# Antibody Fv design against a DPANN PC4 domain protein

The target is a transcriptional coactivator p15 (PC4) C-terminal domain-containing protein from the DPANN group.

Target sequence: MVIFVEKEVGRIPKNENTEIVVKVDDYGGTPGVTIREFVTSDRYTGFTKQGTRITKDQWDAFKKLIEEVKFD

Starting Fv, numbered sequentially along each chain: VH: QVQLQQSGPRLVRPSQTLSLTCAISGDSIITENYSWNWIRQSPSRGLEWLGYTLGEDEENNDYAVSVKSRITVNPDTSRNQFTLQLNSVTPEDTALYYCARIKFMGPADYWGQGTLVTVSS VL: QSALTQPASVSGSPGQSITISCTGTSSDDDDFLFVSWYQQHPDKAPKVLLYYVRRRASGVSSRFSGSKSGNTASLTISGLQAEDQADYHCSSADFNDIYVFGGGTKLTVL

Backbone model:
């Protein structure tokens, strides 16, 4: 098994206190991409329950769906 | 080191509200990427997670389905503590109650000493 | 999600290896993520041994190791010692921080 280092890919601003974080991570041999909200406020700094995870095995399928997205 | 110290009554009557407090030392309730949790233990159910607060507003709290209608977990940043309120208790809520710090999407790394609460007439 | 299944008890002699299993429900293998293991001595709070399946918490002996295959996780204790006699709990969480625990396993060191 390849030992995998967690890496943040980037962030997208959502609002004044919240960013959408994209990171690659591993939780005991299950590599994947986490897409999740991160809050910075005077009461809490960290991830929230708002988000999802796409595993490495799902990633190619996910990218193909994303590439098919169109806005008028 | 981080320590969690629990307090609260050990005997509660049926239909009343169970209230427990967990005081935090060696860390701040406002800390990065941890949740503040209540977990209980009984012979019939073993360990049972009840709910958490992130120390933000209630929008980011979460609770186990089995108690969701009766439970509130409230942070108190000025006292560096958090509380459990469980309404309308029955004898089935008799258990050893623990508070715990859990790394978000990770382990419960610090636990309080436990408070045995008996719900009885 | 349903509770995690552990054997009620296991036993072993000093120096031996034992393994404790923790199985998620058969209805949804994908819910069995972020596995942790806790040791609990009598009248004490649980103490984390392993998290993320195989990572040892700080100060935990390398005699404790973890693995997972499908929806079954395993805690292995090698070189069994008298102080290993305790209750052992597994837990799992999903990305919505829904936590579930196994029913616990009592380890007896003979």
């Amino acid at each position: 098994m390849v030992i995998f280092v967690e890496k943040e890919v980037g962030r997208i601003p959502k609002n004044e206190n919240t960013e959408i974080v994209v990171k690659v991570d591993d939780y005991g041999g299950t590599p994947g991409v986490t897409i999740r909200e991160f809050v910075t406020s005077d009461r809490y700094t960290g991830f929230t329950k708002q988000g999802t995870r796409i595993t490495k095995d799902q990633w190619d399928a996910f990218k193909k769906l994303i590439e098919e997205v169109k806005f008028d | 080191q981080v320590q969690l110290q629990q307090s609260g009554p050990r005997l509660v009557r049926p239909s009343q509200t169970l209230s427990l407090t967990c005081a935090i030392s060696g860390d701040s309730i406002i800390t990065e990427n941890y949740s503040w949790n209540w977990i209980r233990q009984s012979p019939s159910r073993g360990l049972e997670w009840l709910g958490y607060t992130l120390g933000e507003d209630e929008e980011n709290n979460d609770y186990a389905v089995s108690v969701k209608s009766r439970i509130t977990v409230n942070p108190d940043t000025s006292r560096n503590q958090f509380t459990l309120q469980l309404n309308s208790v029955t004898p089935e809520d008799t258990a050893l109650y623990y508070c715990a710090r859990i790394k978000f999407m990770g382990p419960a790394d610090y636990w309080g000493q436990g408070t045995l609460v008996t719900v009885s007439s | 999600q349903s509770a995690l299944t552990q054997p009620a008890s296991v036993s072993g002699s000093p120096g031996q290896s034992i393994t404790i299993s923790c199985t998620g429900t058969s209805s949804d293998d994908d819910d069995f993520l972020f596995v942790s293991w806790y040791q609990q001595h009598p009248d004490k709070a649980p103490k984390v041994l392993l998290y993320y399946v195989r990572r040892r918490a700080s100060g935990v002996s390398s005699r404790f190791s973890g693995s997972k295959s499908g929806n079954t996780a395993s805690l292995t204790i090698s070189g069994l010692q008298a102080e290993d006699q305790a209750d052992y709990h597994c837990s799992s969480a999903d990305f919505n921080d829904i936590y579930v625990f196994g029913g616990g396993t009592k380890l007896t060191v003979l």

All structures and binding effects here are computed, not measured.

1. Owing to heavy Ile30→Arg, heavy Glu56→Tyr and light Arg54→Tyr together, the complex is predicted to be about as stable as the baseline, which is the starting design. Light 54 trades a hydrogen bond to the target Gly28 backbone for one to target Glu6. Neither new heavy side chain holds a contact, whereas heavy Ile30 rests on target Arg43. The pose shifts, and heavy Asn33 loses its hydrogen bonds but settles against target Tyr44 and Thr48. Gains and losses may cancel, and the mutations are not kept.

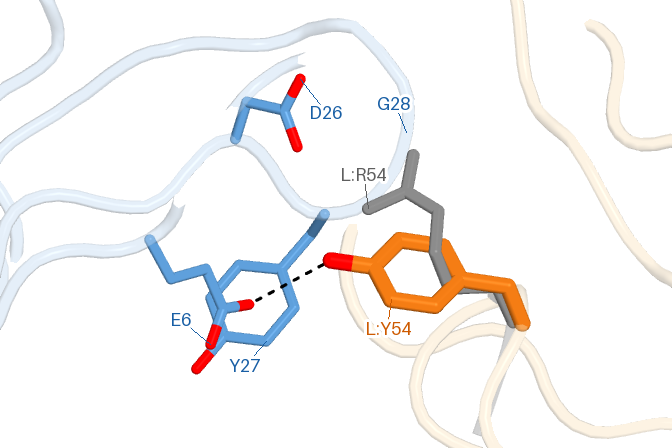
Light Arg54→Tyr, with the old binder overlaid on the new pose, the old side chain gray, the new one orange, and target Glu6, Asp26, Tyr27 and Gly28 blue. Dashes in these pictures mark polar contacts in a single prediction; some don't hold up in repeat predictions, and the text doesn't count them.

2. With heavy Ile30→Thr, predicted affinity for the target decreases, so the baseline stands. Isoleucine lies against target Arg43, and the candidate cannot be placed reliably. Losing that contact is an incomplete explanation, since candidate 1 also loses it, alongside other changes, at no net cost.

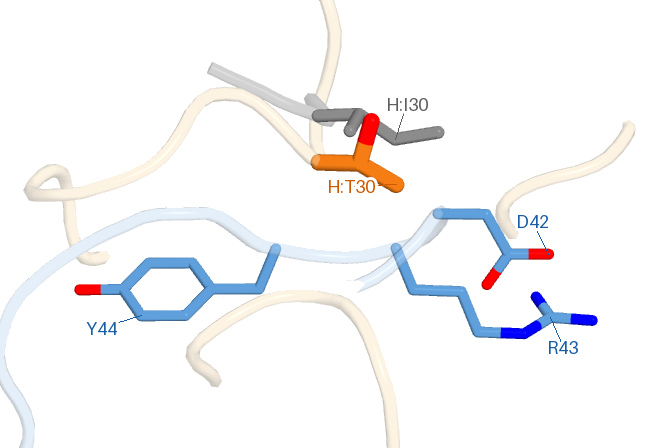
Heavy Ile30→Thr, overlaid on the baseline pose, near target Asp42, Arg43 and Tyr44.

3. The binder bearing heavy Asn61→Pro, heavy Phe104→Glu and light Tyr52→Leu is predicted to engage the target far less tightly than the baseline does, and is dropped. In the baseline, heavy Asn61 makes a backbone hydrogen bond to target Lys49, heavy Phe104 sits against target Arg36, Phe47, Thr48 and Lys49, and light Tyr52 meets target Tyr27. The candidate has no dependable pose, and the loss cannot be assigned to any one mutation.

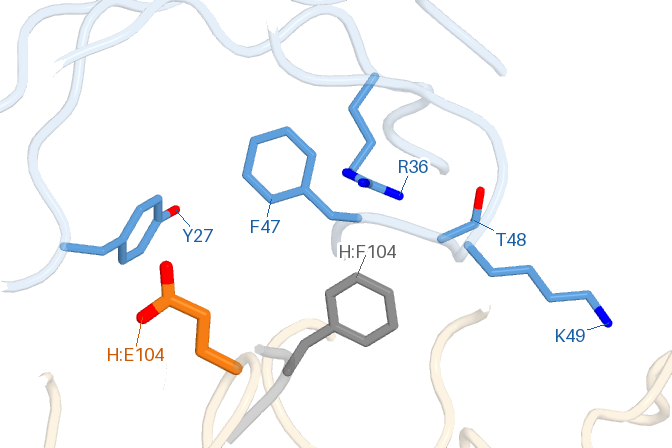
Heavy Phe104→Glu, overlaid on the baseline pose, with target Arg36, Phe47, Thr48 and Lys49.

4. In the heavy Asn33→Tyr variant, the modelled interaction is weakened. This CDR-H1 asparagine pairs backbone to backbone with target Thr45 and hydrogen-bonds to the backbone of target Phe47. The candidate's placement is uncertain, but a bulky ring probably fits poorly so close to a target strand. Asparagine stays.

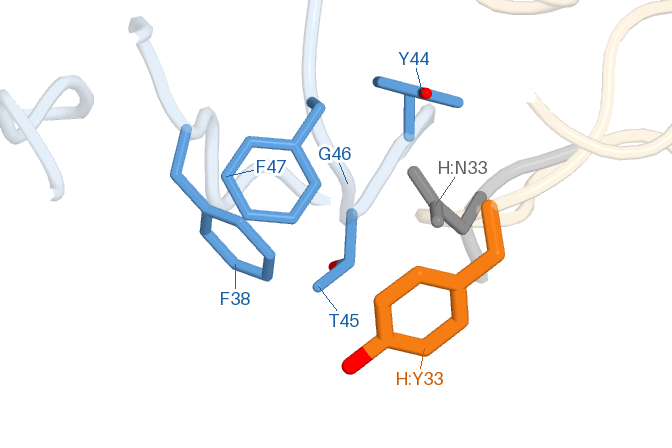
Heavy Asn33→Tyr, overlaid on the baseline pose, beside target Thr45, Gly46 and Phe47.

5. For light Arg54→Thr, predicted binding stays about level. The CDR-L2 arginine hydrogen-bonds to the backbone of target Gly28, while threonine finds no lasting partner. That bond to a target loop therefore seems to contribute little. The baseline is unchanged.

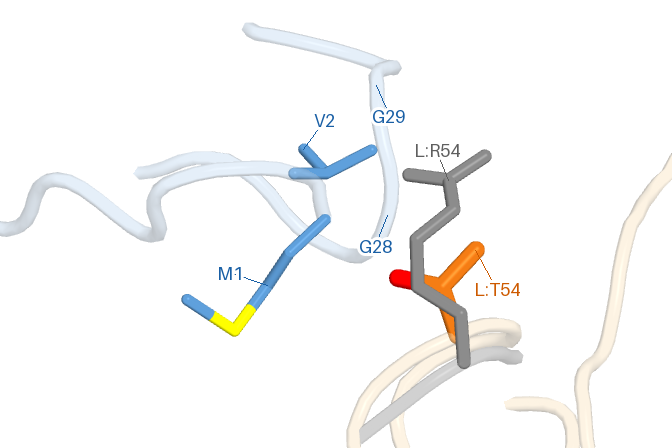
Light Arg54→Thr near target Met1, Val2, Gly28 and Gly29.

6. Owing to heavy Phe104→Gln, the modelled complex weakens. The CDR-H3 ring normally nestles among target Arg36, Phe47, Thr48 and Lys49, and no trustworthy pose emerges without it. A flexible amide is probably a poor substitute on a surface offering an aromatic ring and the aliphatic stems of basic side chains. Phenylalanine stays.

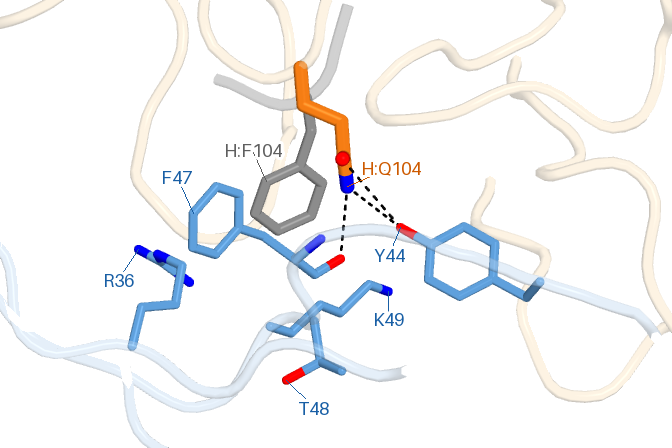
Heavy Phe104→Gln among target Arg36, Phe47, Thr48 and Lys49.

7. With heavy Thr31→Trp, affinity is expected to decrease, and the mutation is not kept. This CDR-H1 threonine only grazes target Tyr44 and Thr45, and the candidate's pose is unresolved, so the contacts do not explain the loss.

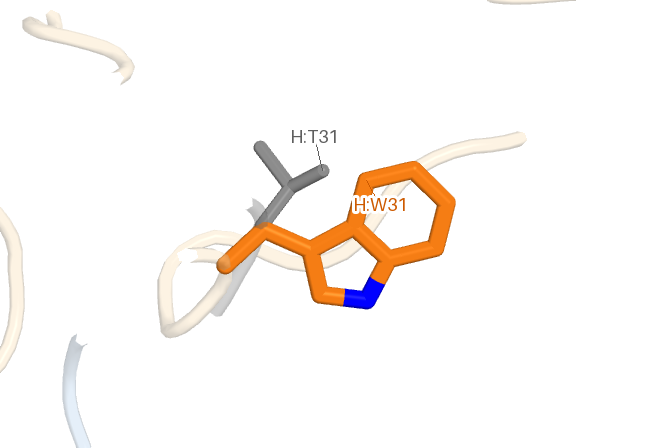
Heavy Thr31→Trp, overlaid on the baseline pose, with no target residue close enough to draw.

8. The binder bearing heavy Met105→Glu is predicted to hold the target less tightly than the baseline does. Methionine in CDR-H3 lies against target Arg36. Glutamate could in principle pair with that arginine, but no reliable pose results, which suggests that nonpolar contact matters more here than opposite charge. The candidate is dropped.

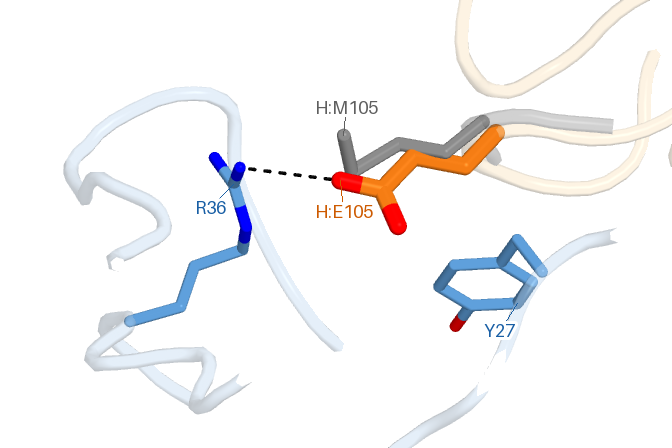
Heavy Met105→Glu beside target Tyr27 and Arg36.

9. In the heavy Met105→Tyr variant, the computed interaction is weakened. The pose is uncertain, so nothing shows tyrosine replacing methionine's contact with target Arg36. Since both an acid and a rigid ring fare worse, the position may prefer a flexible, nonpolar side chain. Methionine stays.

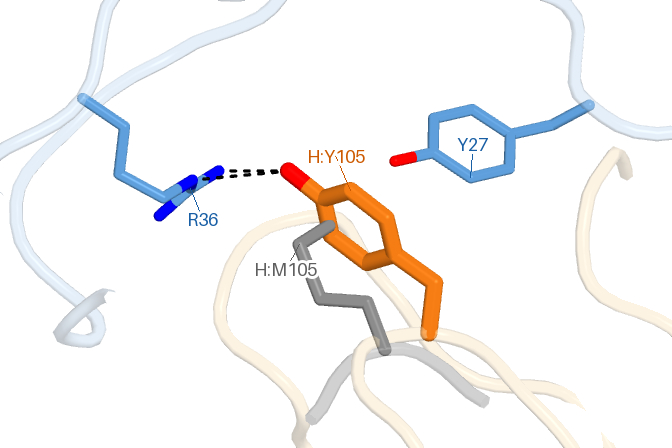
Heavy Met105→Tyr beside target Tyr27 and Arg36.

10. For heavy Phe104→Asp, predicted binding goes down sharply, and the baseline stands. The candidate cannot be placed with confidence, even though target Arg36 and Lys49 offer positive charges at the ring's site. Aspartate costs more than glutamine does, plausibly because it covers even less surface and its charge is expensive to remove from water.

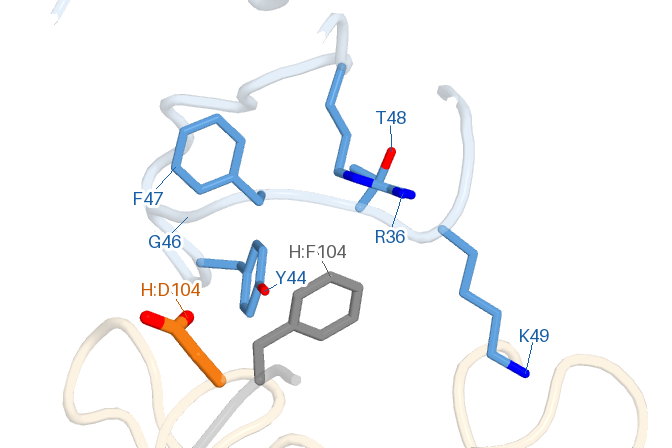
Heavy Phe104→Asp among target Arg36, Phe47, Thr48 and Lys49.

11. Owing to light Asp97→Gly, the complex is predicted to strengthen, and this candidate becomes the baseline. Neither residue at this CDR-L3 position keeps in contact with the target, but heavy Asn60 now rests on target Thr48. The effect seems indirect: glycine may free the loop's backbone, or removing a charge may help nearby loops settle.

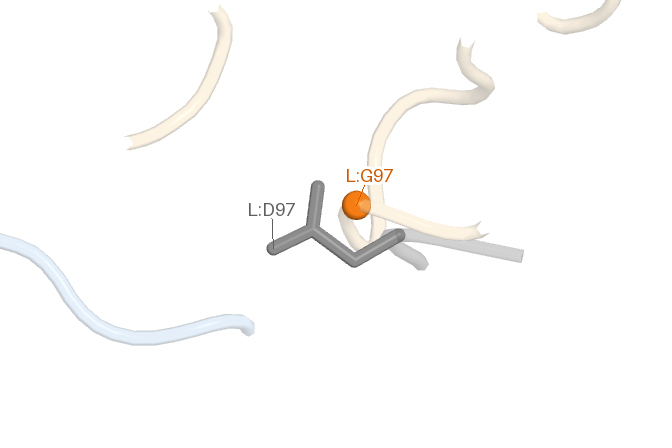
Light Asp97→Gly, with no target residue close enough to draw.

12. With light Phe95→Asp, affinity is expected to fall. In the baseline, this CDR-L3 ring covers target Thr34, Arg36, Gly51, Thr52 and Arg53, all in strands. Aspartate retains the backbone hydrogen bond to target Arg36 and adds a salt bridge to it, but gives up the packing. One ion pair apparently cannot repay so broad a contact, and phenylalanine stays.

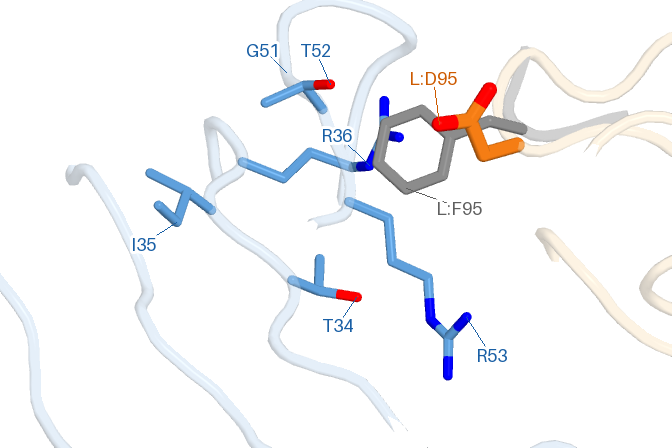
Light Phe95→Asp facing target Thr34, Arg36, Gly51, Thr52 and Arg53.

13. The binder bearing light Leu33→Phe, Phe34→Leu and Ile98→Thr is predicted to engage the target more tightly than the baseline does, and all three mutations carry forward. The CDR-L1 residues keep their partners: light 33 meets target Tyr27 and Arg53, and light 34 meets target Tyr27. Light 98, in CDR-L3, has no persistent contact before or after. Moving the ring along by one position may improve the fit around that tyrosine, but no mutation is tested alone.

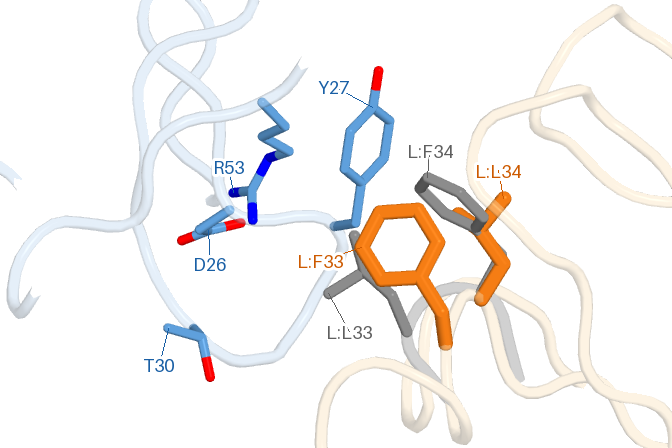
Light Leu33→Phe and Phe34→Leu near target Asp26, Tyr27, Thr30 and Arg53.

14. In the light Phe95→Glu variant, the modelled interaction is weakened. Glutamate forms a salt bridge with target Arg36, but both the ring's packing and the backbone hydrogen bond disappear, and the binder adopts a different pose. As with aspartate, charge seems a poor exchange for a broad nonpolar face. The candidate is dropped.

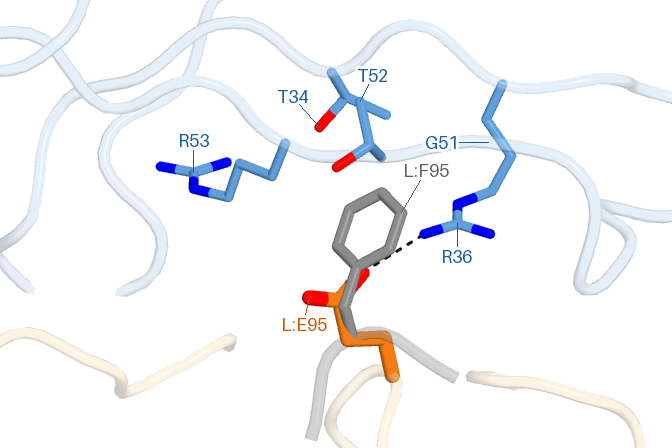
Light Phe95→Glu with target Thr34, Arg36, Gly51, Thr52 and Arg53.

15. For heavy Asn60→Asp, predicted binding goes down. The CDR-H2 asparagine lies against target Thr48, which aspartate only brushes. The two are nearly the same size, so the added charge or the lost hydrogen-bond donor is the likelier cause. Asparagine stays.

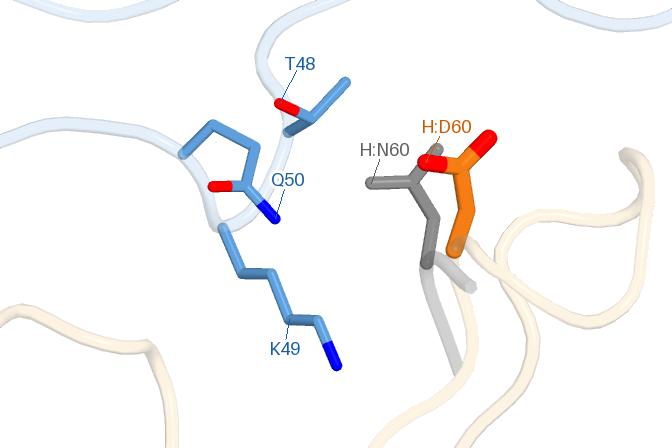
Heavy Asn60→Asp beside target Thr48, Lys49 and Gln50.

16. Owing to heavy Trp36→Arg, the computed complex strengthens, and the mutation is kept. The CDR-H1 tryptophan has no stable target contact, and arginine only just reaches target Arg43. Elsewhere, heavy Glu56 gains a backbone hydrogen bond to target Arg43 and heavy Asn60 bonds to the backbone of target Lys49, while heavy Ile30 leaves target Arg43. The benefit probably comes from CDR-H2 seating better rather than from the arginine's own contact.

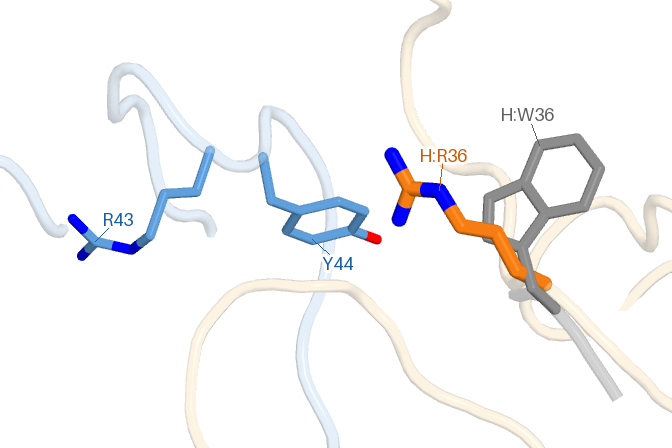
Heavy Trp36→Arg near target Arg43 and Tyr44.

Candidate 16 is the best design overall and is predicted to bind far better than the start, with a confidently modelled interface. It carries heavy Trp36→Arg and light Leu33→Phe, Phe34→Leu, Asp97→Gly and Ile98→Thr.

Final sequence: VH: QVQLQQSGPRLVRPSQTLSLTCAISGDSIITENYSRNWIRQSPSRGLEWLGYTLGEDEENNDYAVSVKSRITVNPDTSRNQFTLQLNSVTPEDTALYYCARIKFMGPADYWGQGTLVTVSS VL: QSALTQPASVSGSPGQSITISCTGTSSDDDDFFLVSWYQQHPDKAPKVLLYYVRRRASGVSSRFSGSKSGNTASLTISGLQAEDQADYHCSSADFNGTYVFGGGTKLTVL

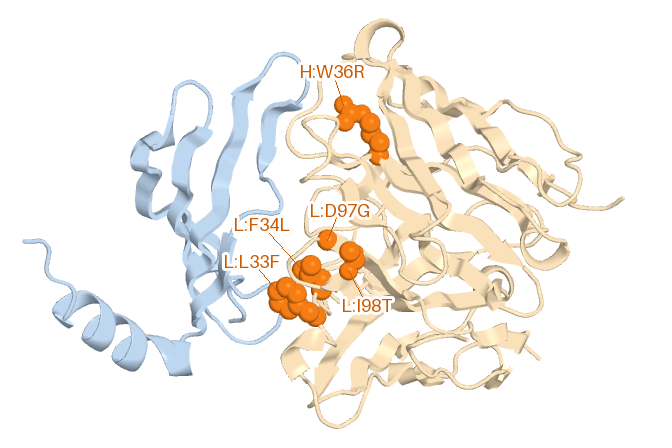
The final complex, with the target pale blue, the binder pale orange and the side chains that differ from the start as orange spheres.

Against this target, the predictions favor nonpolar packing around target Arg36. Heavy Phe104 and light Phe95 each lay an aromatic ring across several target residues, and heavy Met105 adds a flexible contact. Aromatic and aliphatic side chains at light 33, 34 and 52 meet target Tyr27.

The favored polar contacts come from small neutral amides: heavy Asn33 along the backbone of target Thr45 to Phe47, and heavy Asn60 on the target loop from Thr48 to Gln50. The final model also has salt bridges from heavy Glu56 to target Arg43 and from heavy Asp62 to target Lys49, though neither is tested in isolation. Glycine at light 97 and arginine at heavy 36 improve predicted binding with little or no direct contact, so positions next to the interface deserve attention.

The predictions argue against acids at heavy 60, 104 and 105 and light 95, despite the nearby positive charges. They also disfavor glutamine at heavy 104, threonine at heavy 30, and large rings at heavy 31, 33 and 105.